Q: The target is a bacterial WXG100 family type VII secretion target.

Target sequence: MATRVERGGIEECVKKINSAIEQLTSAATEINSSMDELPNYWEGAAYDNARSTYEEEYQTLLTTTVPEAVGNFRDYINQCMEKIIEIDEQLAGN

Starting binder: MEEALRIVDRMIESVEKVEEIIEEILEAMRRNGIGPEVVAAFEEDYRRIHGEFKEALEKLKEKAS

Modelled complex:
Amino acid sequence: MATRVERGGIEECVKKINSAIEQLTSAATEINSSMDELPNYWEGAAYDNARSTYEEEYQTLLTTTVPEAVGNFRDYINQCMEKIIEIDEQLAGN
Amino acid sequence: MEEALRIVDRMIESVEKVEEIIEEILEAMRRNGIGPEVVAAFEEDYRRIHGEFKEALEKLKEKAS
Repeated sequence: MATRVERGGIEECVKKINSAIEQLTSAATEINSSMDELPNYWEGAAYDNARSTYEEEYQTLLTTTVPEAVGNFRDYINQCMEKIIEIDEQLAGN
Repeated sequence: MEEALRIVDRMIESVEKVEEIIEEILEAMRRNGIGPEVVAAFEEDYRRIHGEFKEALEKLKEKAS
């Protein structure tokens, strides 16, 4: 049986997860802008390597990999809470 | 060149912020009973990819200095 405190804790966790996804998206946007701006002042092999590393894997990590894993986690938690509520309603209805 | 260093420092700050966010997420996943194999696989990919980019930025900063 989910108590009001347990449901509030799950809701706060979901809120933090959603906020984290937004912050990761913002970080990716900031890095994208910086990577596009940097060649105006400096270029070279180190820049090429950093840009390739960002574009090949890190950008995807921030915009896709982490949000999907974290979103699946959030959805799982919400499903667990919904089942607990359903069981509690069934017990009250008896 | 000074502008280049400022830009690189901003990216490093963003990467450090991402690190804080993801570490909090990993802790939440473990605390809430997500299967350890799923968490470990995600964590392994994250640590490799994050570490590689952070290292690339540090090398970039050294070259831009």

A: All effects on binding here are estimated from computed structures, and neither has been tested by experiment.

Q: Any binding penalty from I49→N in the binder?

A: Yes, a large predicted penalty. In the binder's second helix, I49 rests against target E57, Y58 and L61, whereas asparagine reaches only E57. Binder Y46 also loses target L61, and binder R48 loses its salt bridge to target E57. A polar amide may suit this largely nonpolar patch poorly. The starting design remains the current lead.

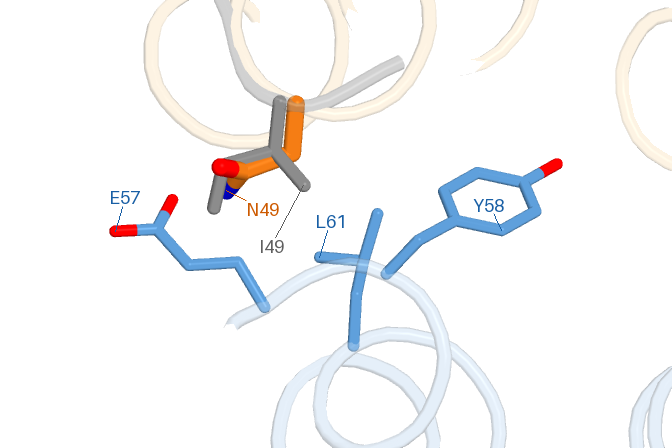
I49→N is shown beside target E57, Y58 and L61, with the old side chain gray, the new one orange and target residues blue. Only one of the repeated predictions is pictured each time, with dashes for its possible hydrogen bonds; the text counts only contacts that most of the models share.

Q: If A56→G + L60→F were made, would binding to the target suffer?

A: Yes, predicted binding would suffer, so neither is kept. Both sit in the second helix. Glycine gives up alanine's contact with target A50. Leucine nestles among target L38, W42, A46 and Y47, but phenylalanine meets only W42, and binder M1 and K63 lose their contacts too. Glycine may loosen the helix, or the ring may fit badly; this candidate cannot separate the two.

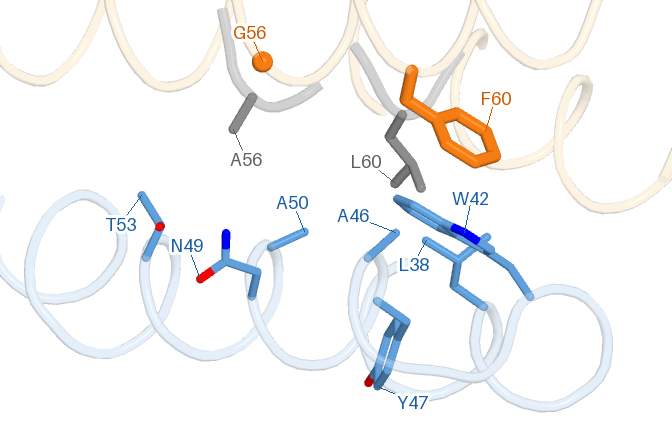
A56→G + L60→F is shown with target L38, W42, A46, Y47 and A50.

Q: Say whether I34→L raises binding.

A: It doesn't; predicted binding is flat. From the binder's loop, isoleucine touches target F73 and Y76, while leucine keeps only F73. Elsewhere, binder M29 gains target A69 and binder N32 gains target I77, but binder I22 loses target V66. These shifts may offset one another, and the current lead stands.

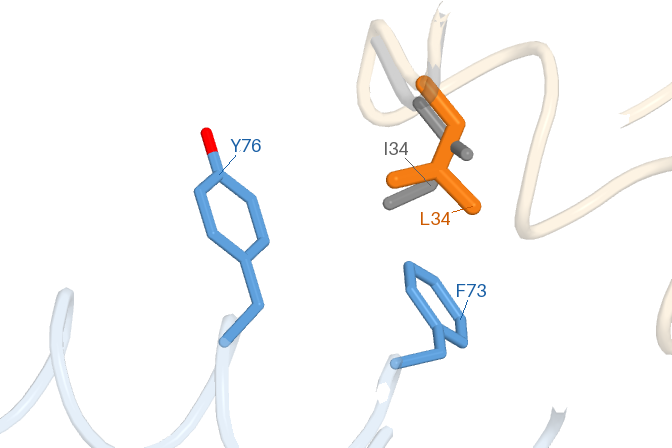
I34→L is shown next to target F73 and Y76.

Q: Quick question: does N32→L make the binder bind the target better?

A: No, modeled binding stays about the same. At the end of the first helix, asparagine contacts target F73, and leucine adds target C13 and I77. Meanwhile binder I22 and Y46 slip away from target V66 and L61, respectively. The wider nonpolar contact brings no net benefit, so asparagine stays.

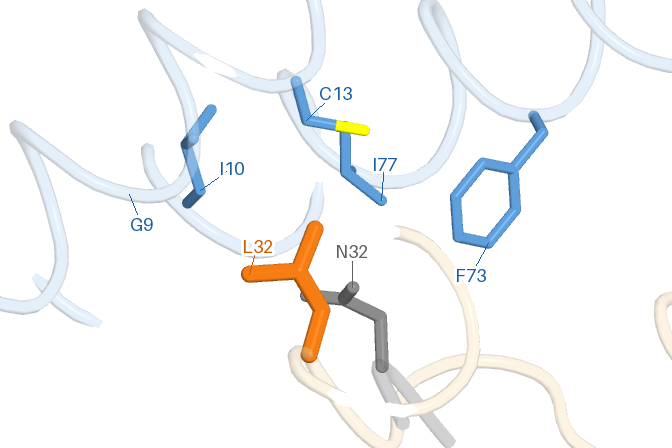
N32→L is shown near target C13, F73 and I77.

Q: Does I21→L + K63→F leave binding unchanged?

A: No, predicted binding goes down, and the pair is dropped. In the first helix, binder position 21 still meets target A20, Q23 and L24; in the second, position 63 still meets target W42 and A46. Target W42 trades binder M1 for binder A64, and binder Y46 loses target L61. Such small changes don't clearly explain the decline.

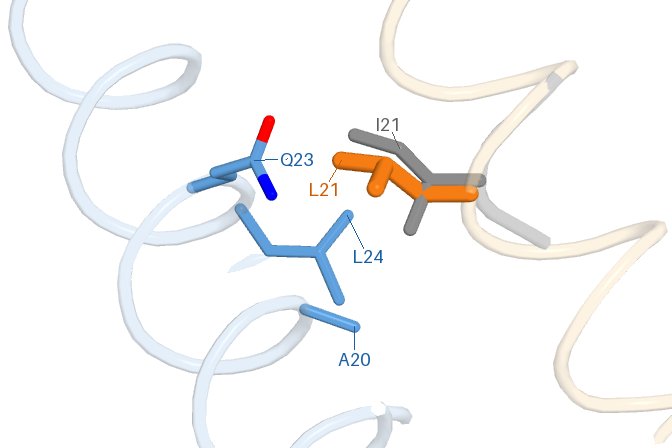
I21→L is shown against target A20, Q23 and L24.

Q: Any binding penalty from I22→L + I49→L?

A: Yes, the predicted penalty is large. Binder L22, in the first helix, keeps target V66 and adds target L24. Binder L49 holds target E57 and L61 but loses target Y58, as does binder V15. Binder I34 and Y46 also shed contacts. Poorer packing around target Y58 may matter, although neither mutation can be blamed alone. The current lead is unchanged.

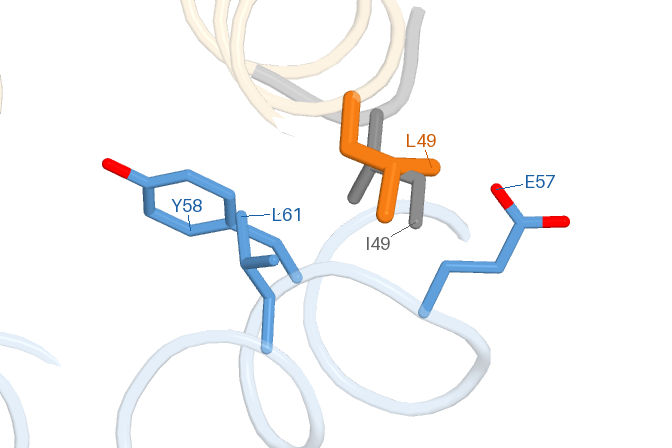
I49→L is shown beside target E57, Y58 and L61.

Q: If N32→S were made, would binding to the target suffer?

A: No, it is expected to hold steady. The shorter serine only grazes target F73, where asparagine sits against the ring. Since leucine is also neutral here, this side chain seems to contribute little. Serine is not carried forward.

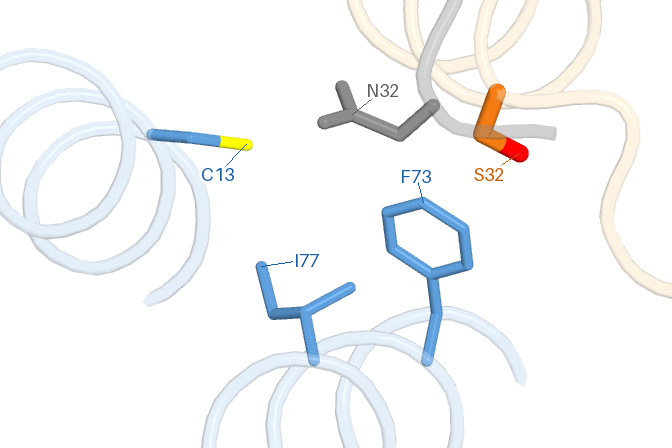
N32→S is shown near target C13, F73 and I77.

Q: Say whether M11→L + E52→K raises binding.

A: It doesn't; computed binding is level. In the first helix, leucine preserves methionine's contacts with target I31, S34 and M35. In the second, lysine replaces a negative charge near target E57 with a salt bridge, and also touches target T53. Contacts are gained around target Y41 and W42, while binder M1, I22 and N32 lose theirs. The charge pairing looks attractive, yet the candidate gains nothing overall and is set aside.

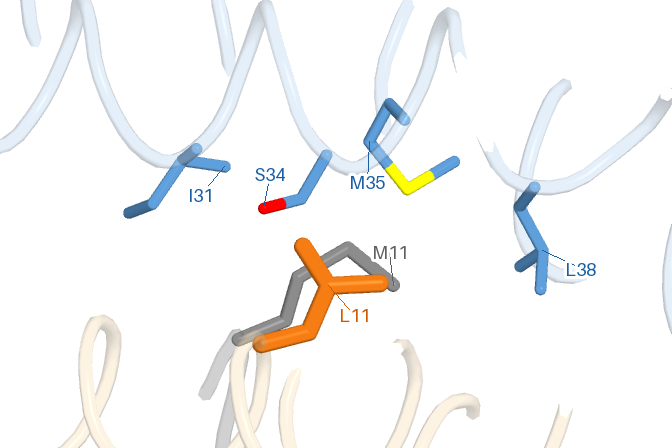
M11→L is shown among target I31, S34, M35 and L38.

Q: Does A28→M + I34→Y make the binder bind the target better?

A: Yes, predicted binding goes up. Late in the first helix, methionine keeps alanine's contact with target F73 and extends to target K16. In the loop, tyrosine lies against target F73 and Y76, as isoleucine does. Binder N32 and G33 gain backbone hydrogen bonds to target Y76, and N32 reaches target I77, though binder Y46 loses target L61. The larger side chains may settle the loop against this aromatic patch, but the credit belongs to the pair. This candidate becomes the current lead.

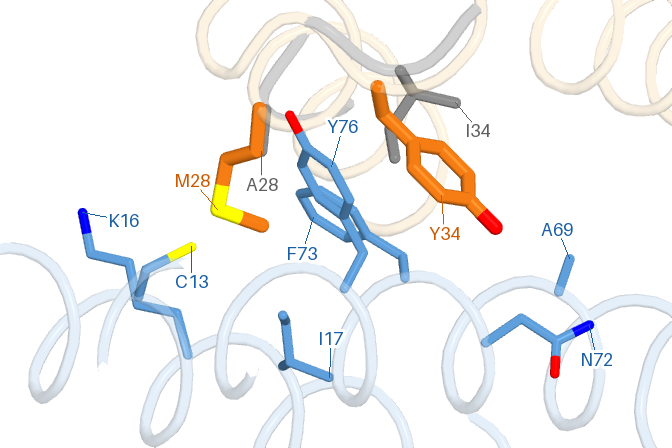
A28→M + I34→Y is shown with target K16, F73 and Y76.

Q: Does G33→D leave binding unchanged?

A: Yes, essentially unchanged in the prediction. This binder loop position makes a backbone hydrogen bond to target Y76 with either residue. Such a bond needs no particular side chain, which may be why aspartate is tolerated. The current lead keeps glycine.

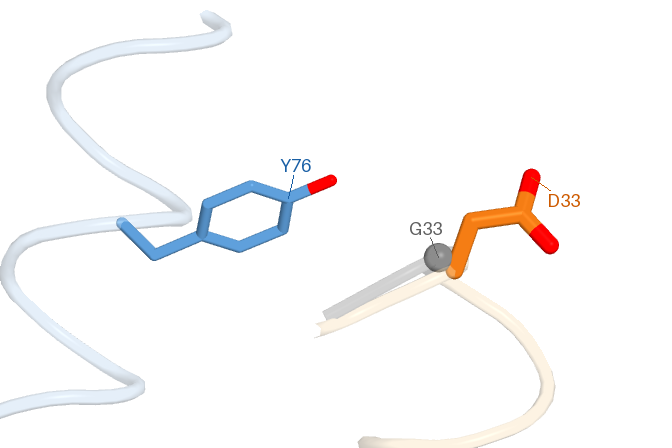
G33→D is shown beside target Y76.

Q: Any binding penalty from F42→Y + L60→F?

A: Yes, a penalty is predicted, and neither is retained. In the second helix, binder F42 touches target V66 and A69; tyrosine, with its added hydroxyl, touches only A69. This time binder F60 preserves leucine's contacts with target L38, W42, A46 and Y47. Both candidates containing L60→F fare worse, which makes it suspect, but each carries another mutation that could be responsible.

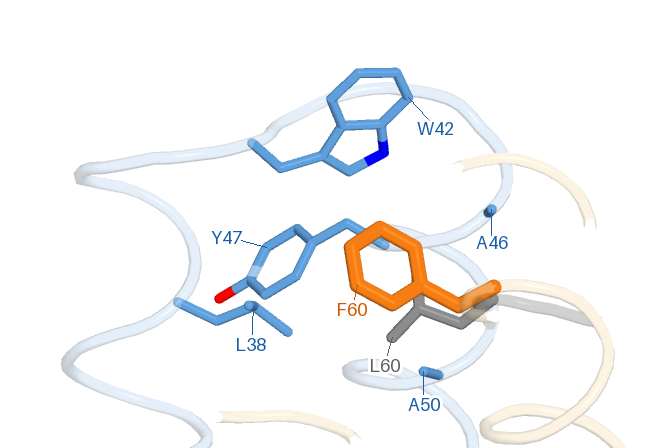
L60→F is shown among target L38, W42, A46 and Y47.

Q: If I22→V + N32→A were made, would binding to the target suffer?

A: No, modeled binding would hold steady. Valine only brushes target V66, which isoleucine meets fully. Alanine loses target I77 but keeps target F73 and the backbone hydrogen bond to target Y76. Binder G33 loses its own bond, while binder I25 and M28 gain target I17 and binder Y46 regains target L61. Those gains may compensate for the smaller side chains. The current lead stands.

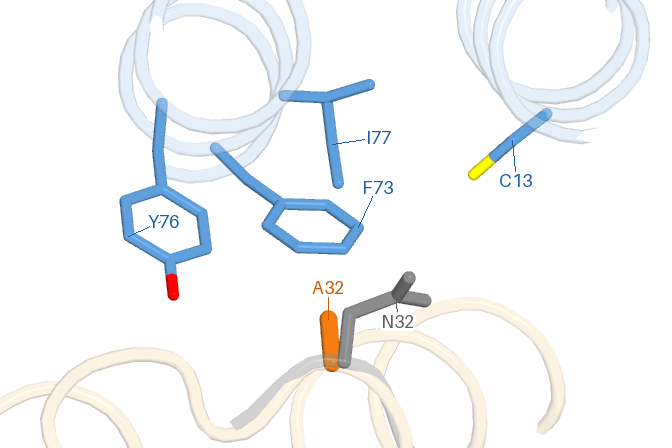
N32→A is shown near target F73, Y76 and I77.

Q: Say whether E3→M + F53→I raises binding.

A: It doesn't; predicted binding is flat. Near the binder's start, methionine leans on target Y41 just as glutamate does. In the second helix, isoleucine retains phenylalanine's contacts with target T53, Y54 and Y58 but falls short of target I31. An aromatic ring appears dispensable there, at least in this pairing. Neither mutation is adopted.

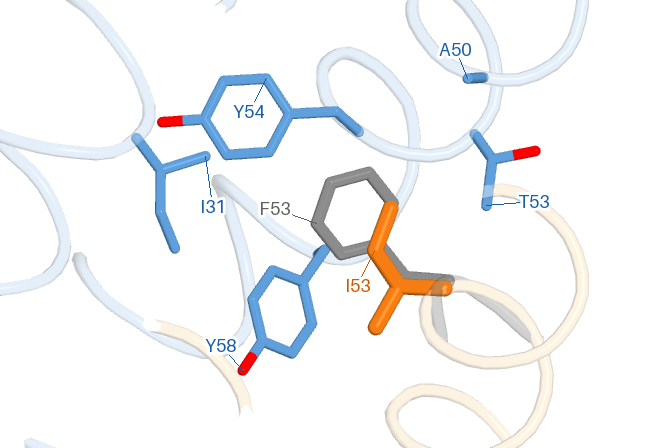
F53→I is shown with target I31, T53, Y54 and Y58.

Q: Quick question: does I49→V make the binder bind the target better?

A: No, computed binding stays about the same. Valine branches close to the backbone like isoleucine and still meets target E57, Y58 and L61, while binder Y46 regains target L61. The similar shape probably makes it an adequate substitute, but the current lead keeps isoleucine.

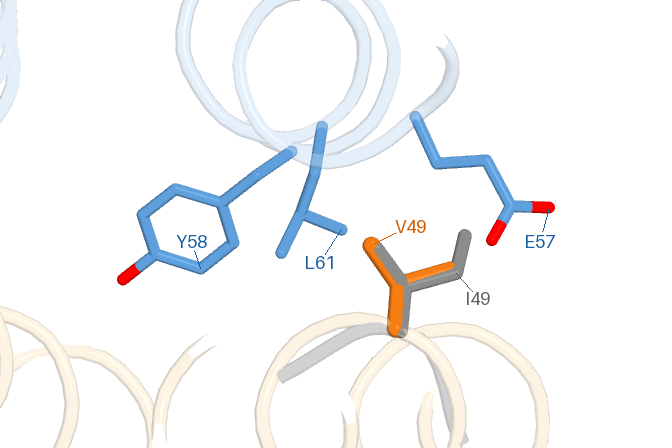
I49→V is shown beside target E57, Y58 and L61.

Q: Does F53→A leave binding unchanged?

A: No, predicted binding goes down. Alanine keeps target Y58 but loses target I31, T53 and Y54, and binder L60 loses target L38. New contacts from binder A4 to target W42 and binder A56 to target T53 don't make up for it. Taken with the isoleucine candidate, this suggests that the site needs nonpolar bulk beyond a methyl group. Phenylalanine stays.

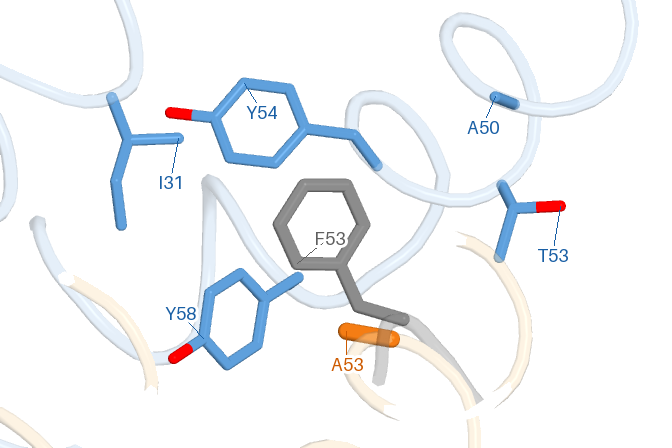
F53→A is shown with target I31, T53, Y54 and Y58.

Q: Any binding penalty from I49→G?

A: None is predicted, and no bonus either, so isoleucine stays. Glycine hardly reaches target E57, Y58 and L61, and the salt bridges from binder E24 to target K16 and binder R48 to target E57 disappear. Binder A4 and Y46 pick up contacts, but these don't readily explain the tolerance. Lost packing alone therefore seems insufficient to account for the asparagine and leucine candidates. An ill-fitting side chain may cost more than none, though those candidates come from an earlier lead, and the leucine one carries a second mutation.

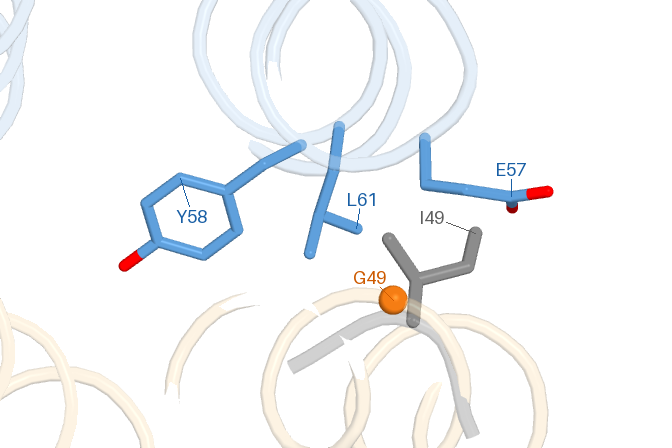
I49→G is shown beside target E57, Y58 and L61.

Q: If M28→K were made, would binding to the target suffer?

A: No, it is predicted to hold steady. Lysine keeps methionine's contacts with target K16 and F73 and adds target C13, its long carbon chain plausibly doing a similar job. Binder E24 loses its salt bridge to target K16, while binder Y46 regains target L61. The current lead keeps methionine.

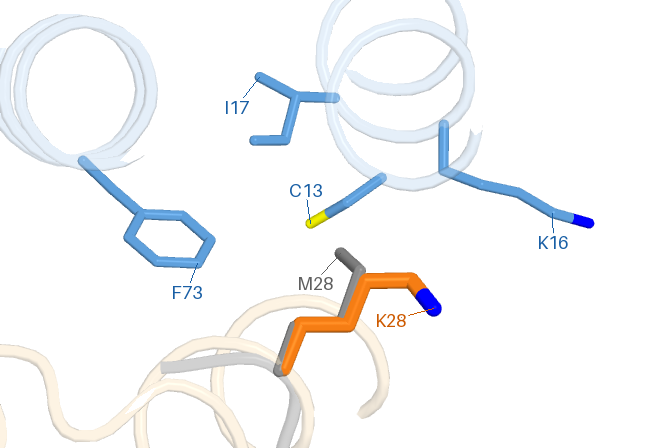
M28→K is shown near target C13, K16 and F73.

Q: Say whether S14→T raises binding.

A: It does, according to the prediction. In the current lead's first helix, serine contacts only target I31. Threonine keeps that, adds target A27 and makes a hydrogen bond to target E30, a bond that serine also makes in the starting design. Binder L60 loses target L38. The extra methyl group probably improves packing while helping to orient the hydroxyl. This candidate becomes the current lead.

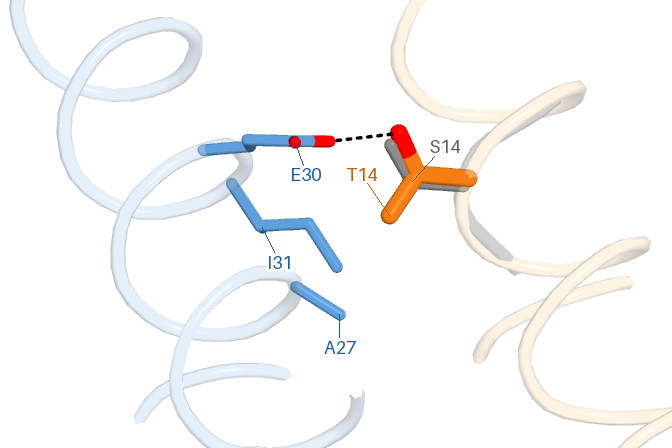
S14→T is shown with target A27, E30 and I31.

Q: Which design is best overall?

A: The one carrying S14→T + A28→M + I34→Y. It is predicted to bind far better than the starting design, and its interface is modeled with confidence.

Final binder: MEEALRIVDRMIETVEKVEEIIEEILEMMRRNGYGPEVVAAFEEDYRRIHGEFKEALEKLKEKAS

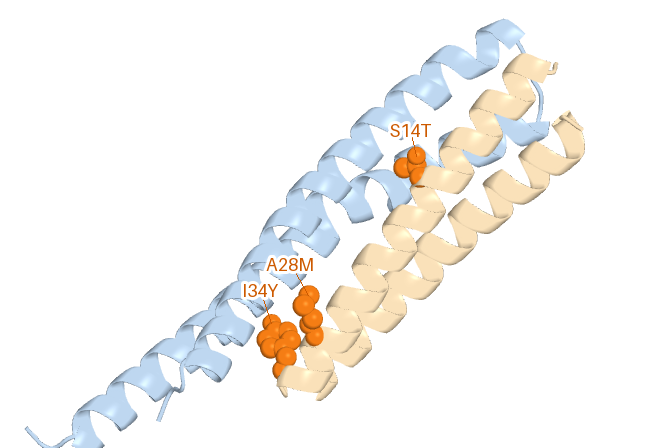
The whole final complex is shown with the target pale blue, the binder pale orange and the side chains that differ from the start as orange spheres.

Q: What does this target want from a binder?

A: The predictions favor a long, mostly nonpolar face. Binder I7, M11, V18, I21 and I25 line the first helix, and F42, I49, F53 and L60 line the second, though several are implicated only by their contacts. Alongside them, binder R10, E24 and R48 form salt bridges with target E37, K16 and E57, respectively.

The predicted gains come from threonine at binder position 14, facing target A27, E30 and I31, and from methionine at 28 together with tyrosine at 34, around target F73 and Y76. Binder position 53 favors a bulky nonpolar side chain. Position 49 accepts isoleucine, valine or even glycine, and position 32 tolerates varied residues.

The predictions argue against asparagine at binder position 49 and alanine at 53. They also disfavor I22→L + I49→L, I21→L + K63→F, and L60→F with either A56→G or F42→Y, without isolating a culprit. Even swapping isoleucine for leucine deserves caution on this surface, and an extra contact or salt bridge does not guarantee better predicted binding.